The target is a DUF7673 domain-containing protein from Methylomonas.

Target sequence: MPTSAPIAVDALLQQLFEIDNERQVVTEAGIPALMRLADVAERDSGQANTVRCFLLGLYNGYRFPFNLVRLRGLDTTLFDDCMAVLTLDARATAREIHQYLGDGGDRFERWAQGGAA

Starting binder sequence: SNLSPKKLKNAKQLSRIVRYYMPVFEKKDKEVYNTLKAQLEAAQEFIATGDSEPVRKQLKIMEKKEPPKEPRAAAAVFVGTLLLAYLLL

Folding the sequences together gives this model.
């Protein structure tokens, strides 16, 4: 056999691509879930308030600590979307949660001000 | 371009990985962002035209640079450098 350098590069590429493919799957599920949750966060209901506070907690946990037991109050669809967004944020992202949205910085800060005294 | 279909596919996926990392750095580390952008531009020129000189020039720049200390930046620059080296193989 010739040198092992071309085979070693192929093995490295395969490992990188497998990790990237897994991140892609998480991203493809998480971004639509985030868009749905961001729409819910604009509403005026108990579940909307929980979703908004959940997203603020991902945005800045120091400013917006979030009580996880509040998730018990969400319908199954909203709960599953929260889990998809948490997975995106924790396992698949190099960007802040608001940066997936076109107006995310302004939107999240508006939500932040609406809840403060 | 003279790239085999396999090499072109692999180069495109490496480019996608680099683009995935870039947005975090745009405001937090402009030097890293600009490095990744330059690596992608060199790769795109080679893929589009067959001109390897931008890739060779960028690799010489990378040889002289100290790697970023922050692990995510180091990983991103490494993948960008691997893309460039792979294109020349």
């Amino acid at each position: 056999m010739p040198t092992s350098a071309p085979i070693a590069v192929d093995a490295l590429l395969q490992q990188l691509f497998e990790i990237d493919n897994e991140r892609q799957v998480v991203t493809e599920a998480g971004i639509p879930a985030l868009m749905r949750l961001a729409d819910v966060a604009e509403r005026d209901s108990g579940q909307a308030n929980t979703v908004r506070c959940f997203l603020l907690g991902l945005y800045n946990g120091y400013r917006f600590p979030f009580n996880l037991v509040r998730l018990r109050g969400l319908d199954t669809t909203l709960f599953d979307d929260c889990m998809a967004v948490l997975t995106l944020d924790a396992r698949a992202t190099a960007r802040e949660i608001h940066q997936y949205l076109g107006d995310g910085g302004d939107r999240f800060e508006r939500w932040a001000q609406g809840g403060a005294a | 371009s003279n790239l085999s279909p396999k090499k072109l596919k692999n180069a495109k996926q490496l480019s996608r990985i680099v683009r995935y990392y870039m947005p975090v750095f745009e405001k937090k580390d402009k030097e890293v962002y600009n490095t990744l952008k330059a690596q992608l531009e060199a790769a795109q020129e080679f893929i589009a035209t067959g001109d390897s000189e931008p890739v060779r020039k960028q690799l010489k720049i990378m040889e002289k640079k100290e790697p970023p200390k922050e692990p995510r930046a180091a990983a991103a620059v490494f993948v960008g450098t691997l893309l460039l080296a792979y294109l020349l193989l």

All structures here are computed rather than measured, so every effect on binding is a prediction.

Q13→E/R16→V is predicted to make the binder bind the target far worse. In the starting binder, which is the initial working design, Q13 lies against target F17 and hydrogen-bonds to target D20 and N21, while R16 forms a salt bridge with D20 and a hydrogen bond to target Q24. The variant yields no reliable bound structure and is dropped. Removing a positive charge and adding a negative one beside the same aspartate plausibly turns attraction into repulsion.

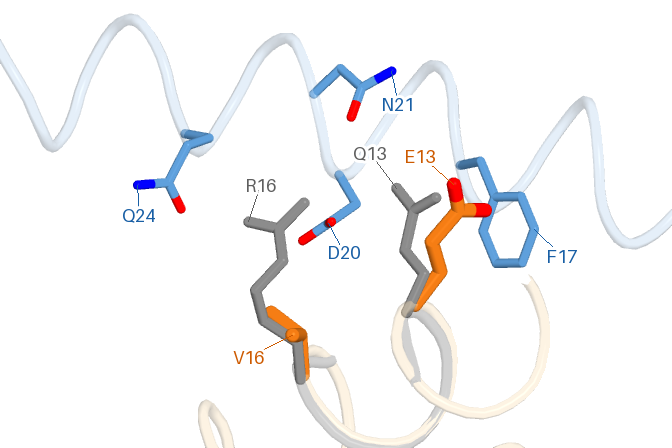
Q13→E/R16→V laid onto the earlier pose near target F17, D20, N21 and Q24, with old side chains gray, new ones orange and target residues blue. In every panel, a dashed line is a polar contact in that particular model; a bond that most other predictions lack is treated as absent in the text.

The thing to know about N10→Q/L14→V is that it leaves the predicted interaction about the same. Both original residues, in the binder's first helix, rest on target L13 and F17. Q10 only grazes them, and the shorter V14 meets target L16 and F17. The binder shifts, losing hydrogen bonds from Q13 and R16 but gaining contacts elsewhere, including binder L83 against target L12. The exchanges may cancel, and neither mutation is kept.

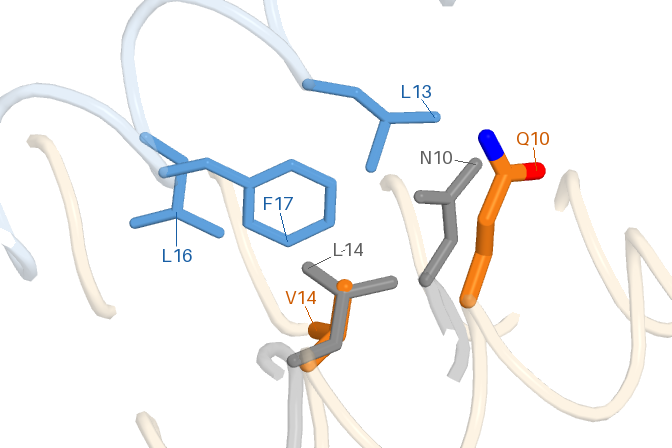
N10→Q/L14→V beside target L13, L16 and F17.

Provided Y20→R/V32→L is present, the binder's hold on the target is expected to stay much as it is. Binder Y20 lies against target loop residues A92 and A94 and hydrogen-bonds to the A92 backbone. Arginine instead forms a salt bridge with target D20, perhaps a fair trade, although binder Q13 loses its bond to that aspartate. Position 32, in the second helix, makes no lasting contact either way. The working design is unchanged.

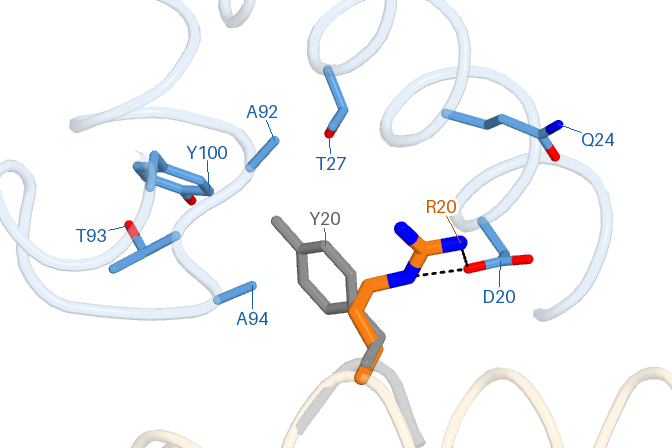
Y20→R with target D20, A92, T93 and A94 among the surrounding residues.

By the model's reckoning, the N10→L/Y20→I variant is a far weaker binder than the working design. No trustworthy pose emerges, and it is discarded. Leucine replaces a small polar residue against target L13 and F17, while isoleucine lacks the reach and hydroxyl group that tyrosine offers the target loop. Either change could be responsible.

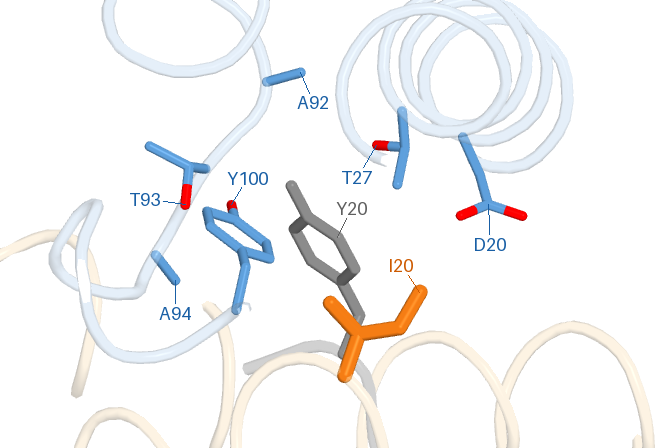
Y20→I laid onto the earlier pose near target D20, A92, T93 and A94.

Per the model, binding after S15→A moves neither up nor down. Although it belongs to the binder's first helix, position 15 makes no steady target contact as serine or alanine. Its neighbor R16 gains packing against target Q24, without evident benefit, and the serine stays.

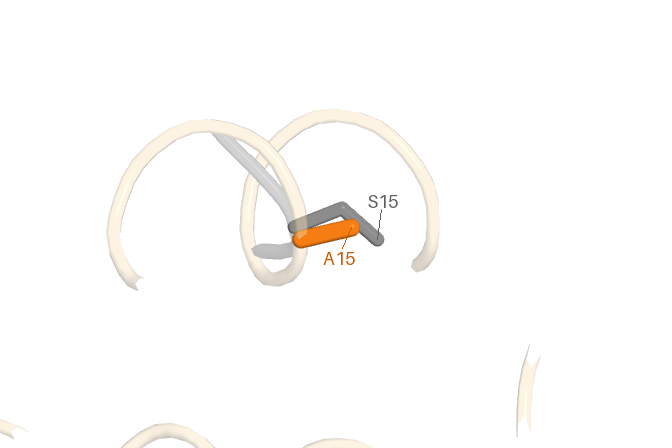
S15→A, with no target residue near enough to be drawn.

R56→E makes the binder bind no differently in the prediction. This charge reversal sits in the third helix, away from the interface. Elsewhere, binder Y21 loses its hydrogen bond to target R23, and binder R16 comes close to that like charge. Neither appears to matter much, and the mutation is not adopted.

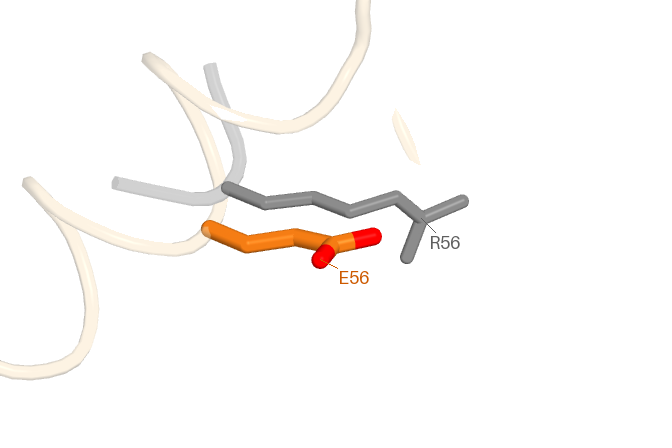
R56→E, with no target residue in range to be shown.

The thing to know about Q13→R/P23→I is that it strengthens the modeled interaction. Binder R13 still lies against target F17 but lacks glutamine's hydrogen bonds to target D20 and N21. I23, like the proline, rests on target R95. Binder R72 gains a bond to the target T93 backbone, while binder Y20, Y21 and K28 lose polar contacts.

These contacts do not readily explain the gain. Isoleucine restores a backbone NH and may steady the first helix, but this variant cannot separate the mutations. Both enter the working design.

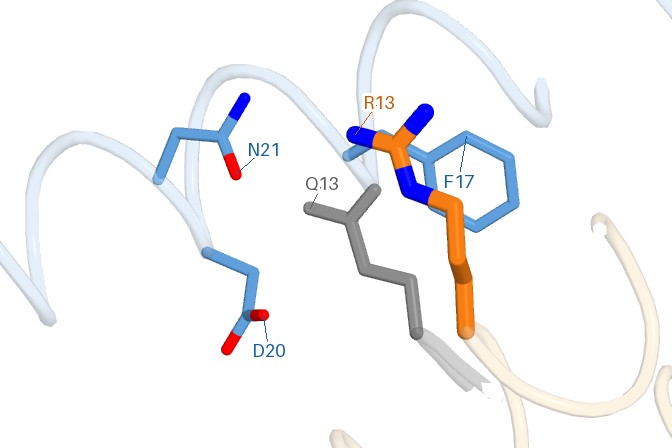
Q13→R beside target F17, D20 and N21.

Provided K27→E/E63→A is present, the binder's hold is predicted to tighten. Binder K27, in the first helix, only brushes target Q99, and E27 makes no steady contact. Position 63, in the third helix, has no lasting target contact before or after. The interface offers no explanation, though an effect on the binder's own fold is possible. Both mutations are carried forward.

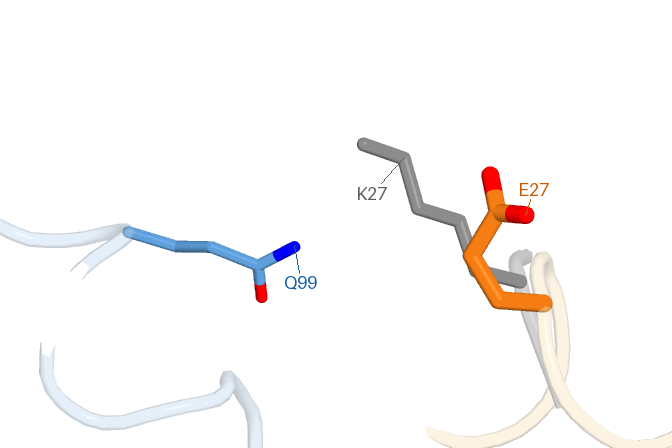
K27→E near target Q99.

By the model's reckoning, the R13→Q variant is a stronger binder than the working design. In this background, binder R13 lies on target F17 and hydrogen-bonds to target N21. Glutamine keeps both contacts and recovers the bond to target D20. Its shorter side chain, able to donate and accept hydrogen bonds, seems the better match for this pair of polar residues. Q13 returns to the working design, and the result suggests that the earlier gain from Q13→R/P23→I came from the isoleucine.

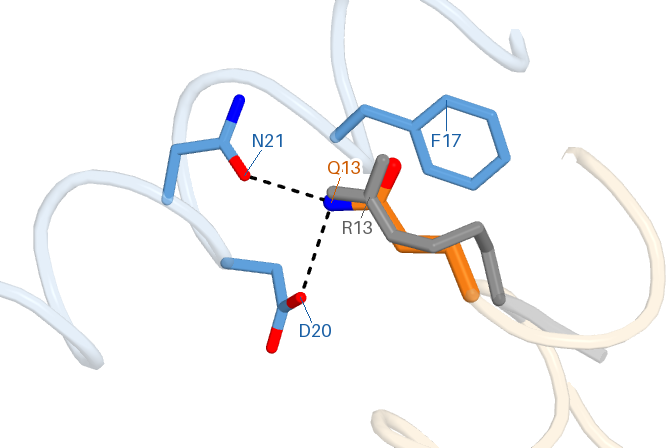
R13→Q beside target F17, D20 and N21.

Per the model, L88→Q leaves binding about level. Near the end of the binder's fourth helix, neither residue keeps contact with the target, which probably explains why a polar side chain serves as well as a hydrophobic one. The leucine is retained.

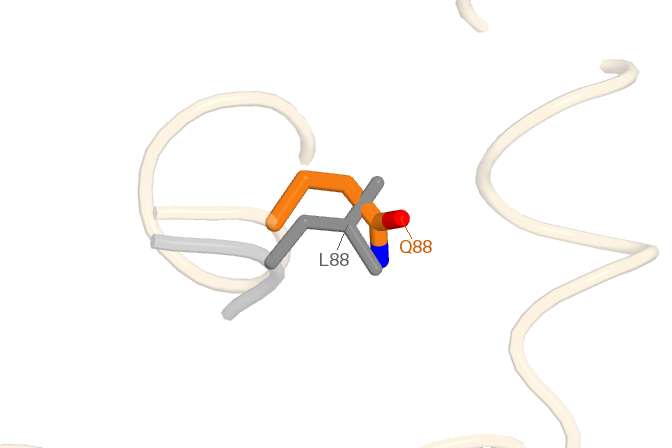
L88→Q, with no target residue close enough to appear.

P54→S is expected to make the binder bind no differently. Neither proline nor serine engages the target from this site in the third helix. Unlike position 23, it lies outside the interface, and whatever flexibility serine adds brings no apparent advantage. P54 stays.

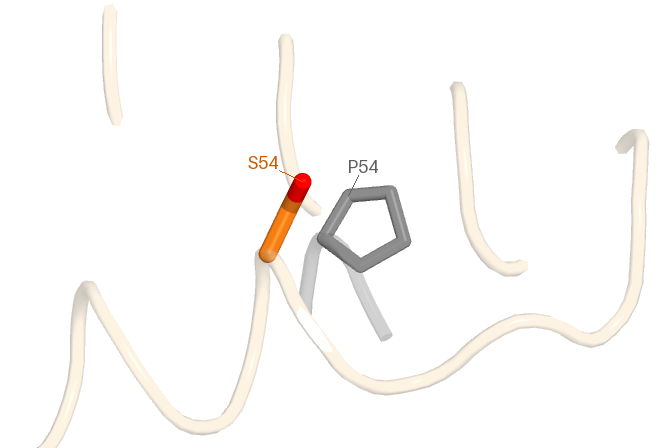
P54→S, with no target residue within drawing distance.

The thing to know about E27→K is that it leaves the predicted interaction essentially alone. Here either side chain merely skims target Q99, so the charge at binder position 27 seems unimportant. This points toward E63→A as the source of the gain from K27→E/E63→A, though by no visible contact. The working design keeps E27.

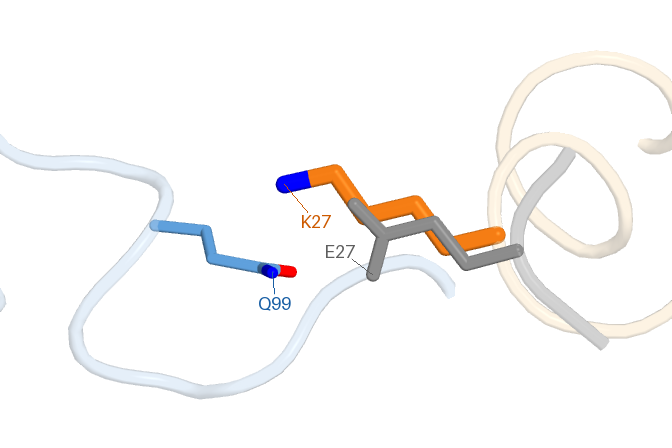
E27→K near target Q99.

Provided Y20→W/L89→Q is present, the binder's modeled grip holds steady. In the working design, binder Y20 lies against target R23, T93 and A94 and hydrogen-bonds to the T93 backbone. Tryptophan keeps R23 and A94 but gives up T93, whose backbone bonds to binder R72 instead. The terminal position 89 makes no steady contact with either side chain. A larger ring evidently fits at position 20, but neither mutation is taken up.

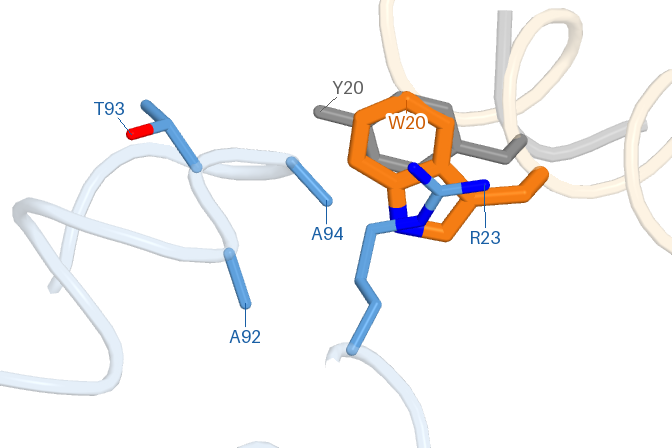
Y20→W among target R23, A92, T93 and A94.

By the model's reckoning, the Q13→Y/L14→V variant is a far weaker binder than the working design. Binder Y13 lies against target F17 and D20 and bonds to the F17 backbone, but glutamine's hydrogen bonds to target D20 and N21 are gone. V14 keeps F17 and loses target L13, while binder R16 lets go of target N21 and Q24. Since L14→V was tolerated alongside N10→Q, the likelier cause is a bulky ring disturbing this polar network. The variant is set aside.

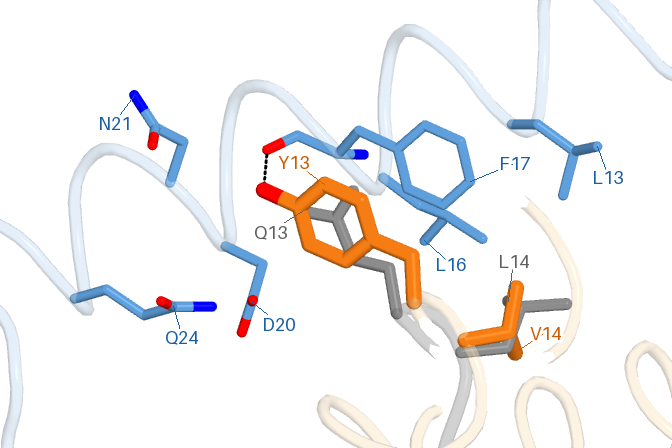
Q13→Y/L14→V beside target L13, F17, D20, N21 and Q24.

Per the model, binding after I17→Y/L89→M moves sharply downward. Binder I17, in the first helix, nestles against target L16, F17 and D20. Tyrosine loses L16, reaches target Q24 and bonds to the target backbone at F17 and N21. The binder shifts, and Q13 and R16 both lose their polar links to target D20. New contacts, including binder R16 with target E28 and binder M89 with target V9, do not compensate. Position 89 tolerated glutamine, so the more probable cause is a ring too large for the site at 17. Neither mutation is kept.

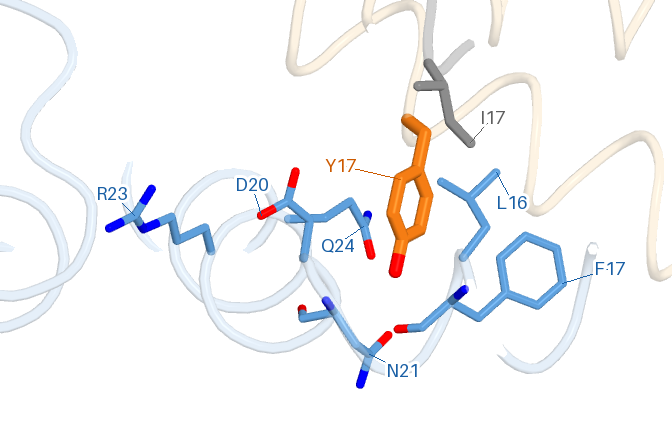
I17→Y beside target L16, F17, D20, N21 and Q24.

Y20→W/Q44→E makes the binder bind no differently, as modeled. Tryptophan again rests on target R23 and A94 without tyrosine's bond to the target T93 backbone, and binder I23 slips off A94. Position 44, in the second helix, stays clear of the target. The broader ring may make up for what is lost, but the working design remains as it is.

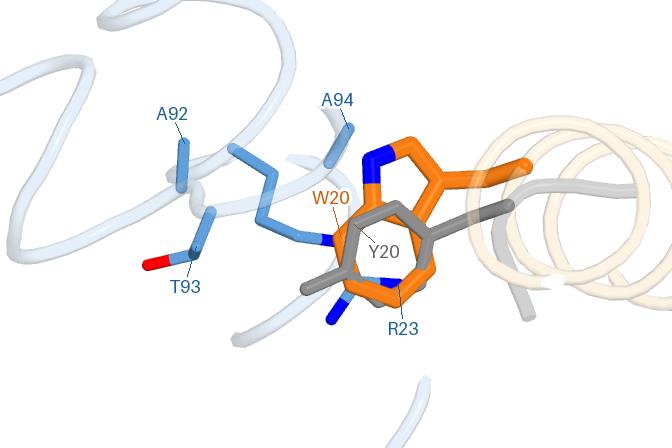
Y20→W, from the variant with Q44→E, among target R23, A92, T93 and A94.

The thing to know about I17→R/I23→K is that it greatly weakens the predicted interaction. Binder I17 had rested on target L16, F17 and D20, and binder I23 on target A94 and R95. With both replaced, the model finds no dependable bound arrangement. Arginine would bring a charge against a largely hydrophobic patch, and lysine would face the like charge of R95. Either could be harmful, and the variant is dropped.

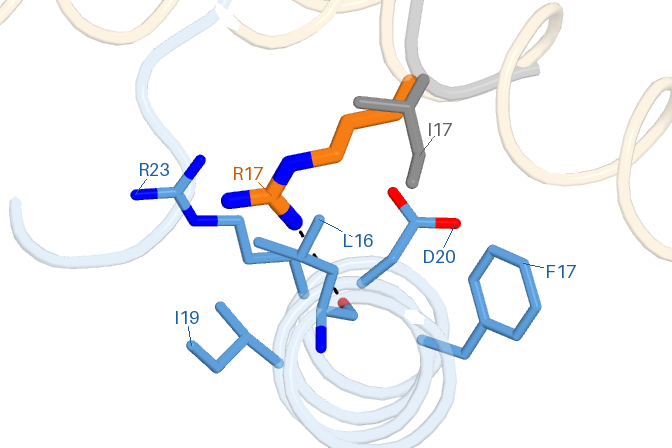
I17→R beside target L16, F17, D20 and R23.

The best design overall is the one reached with R13→Q. It differs from the start by P23→I/K27→E/E63→A and is predicted to bind far better, with a confidently modeled interface.

Final binder sequence: SNLSPKKLKNAKQLSRIVRYYMIVFEEKDKEVYNTLKAQLEAAQEFIATGDSEPVRKQLKIMAKKEPPKEPRAAAAVFVGTLLLAYLLL

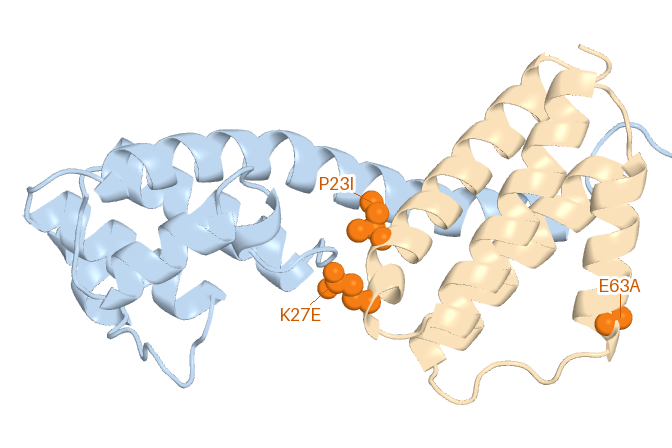
The final complex, with the target pale blue, the binder pale orange and the side chains that differ from the start as orange spheres.

The predictions favor a binder that covers the target's hydrophobic helical face with closely fitting side chains. Binder N10 and L14 meet target L13 and F17, and binder I17 meets target L16 and F17. From the fourth helix, F78, V79, L82 and Y86 cover target V9, L12, L13 and L16. Position 17 appears to need a compact hydrophobic residue, since variants carrying tyrosine or arginine there fare much worse.

Beside this face, the predictions favor polar partners: glutamine at binder position 13 for target D20 and N21, and arginine at 16 for target D20, N21 and Q24. Binder K6 also pairs with target D10. Arginine at 13 is predicted to be weaker than glutamine, and variants with an acid or a ring there do poorly, although each carries a second mutation.

At the target loop from T93 to R95, the favored arrangement is isoleucine at binder position 23, valine at 24 and a large side chain at 20, where tyrosine, tryptophan and arginine all serve. The pairings N10→L/Y20→I and I17→R/I23→K are best avoided. Positions with little or no target contact are mostly indifferent to mutation, with alanine at 63 a possible exception that the contacts do not explain.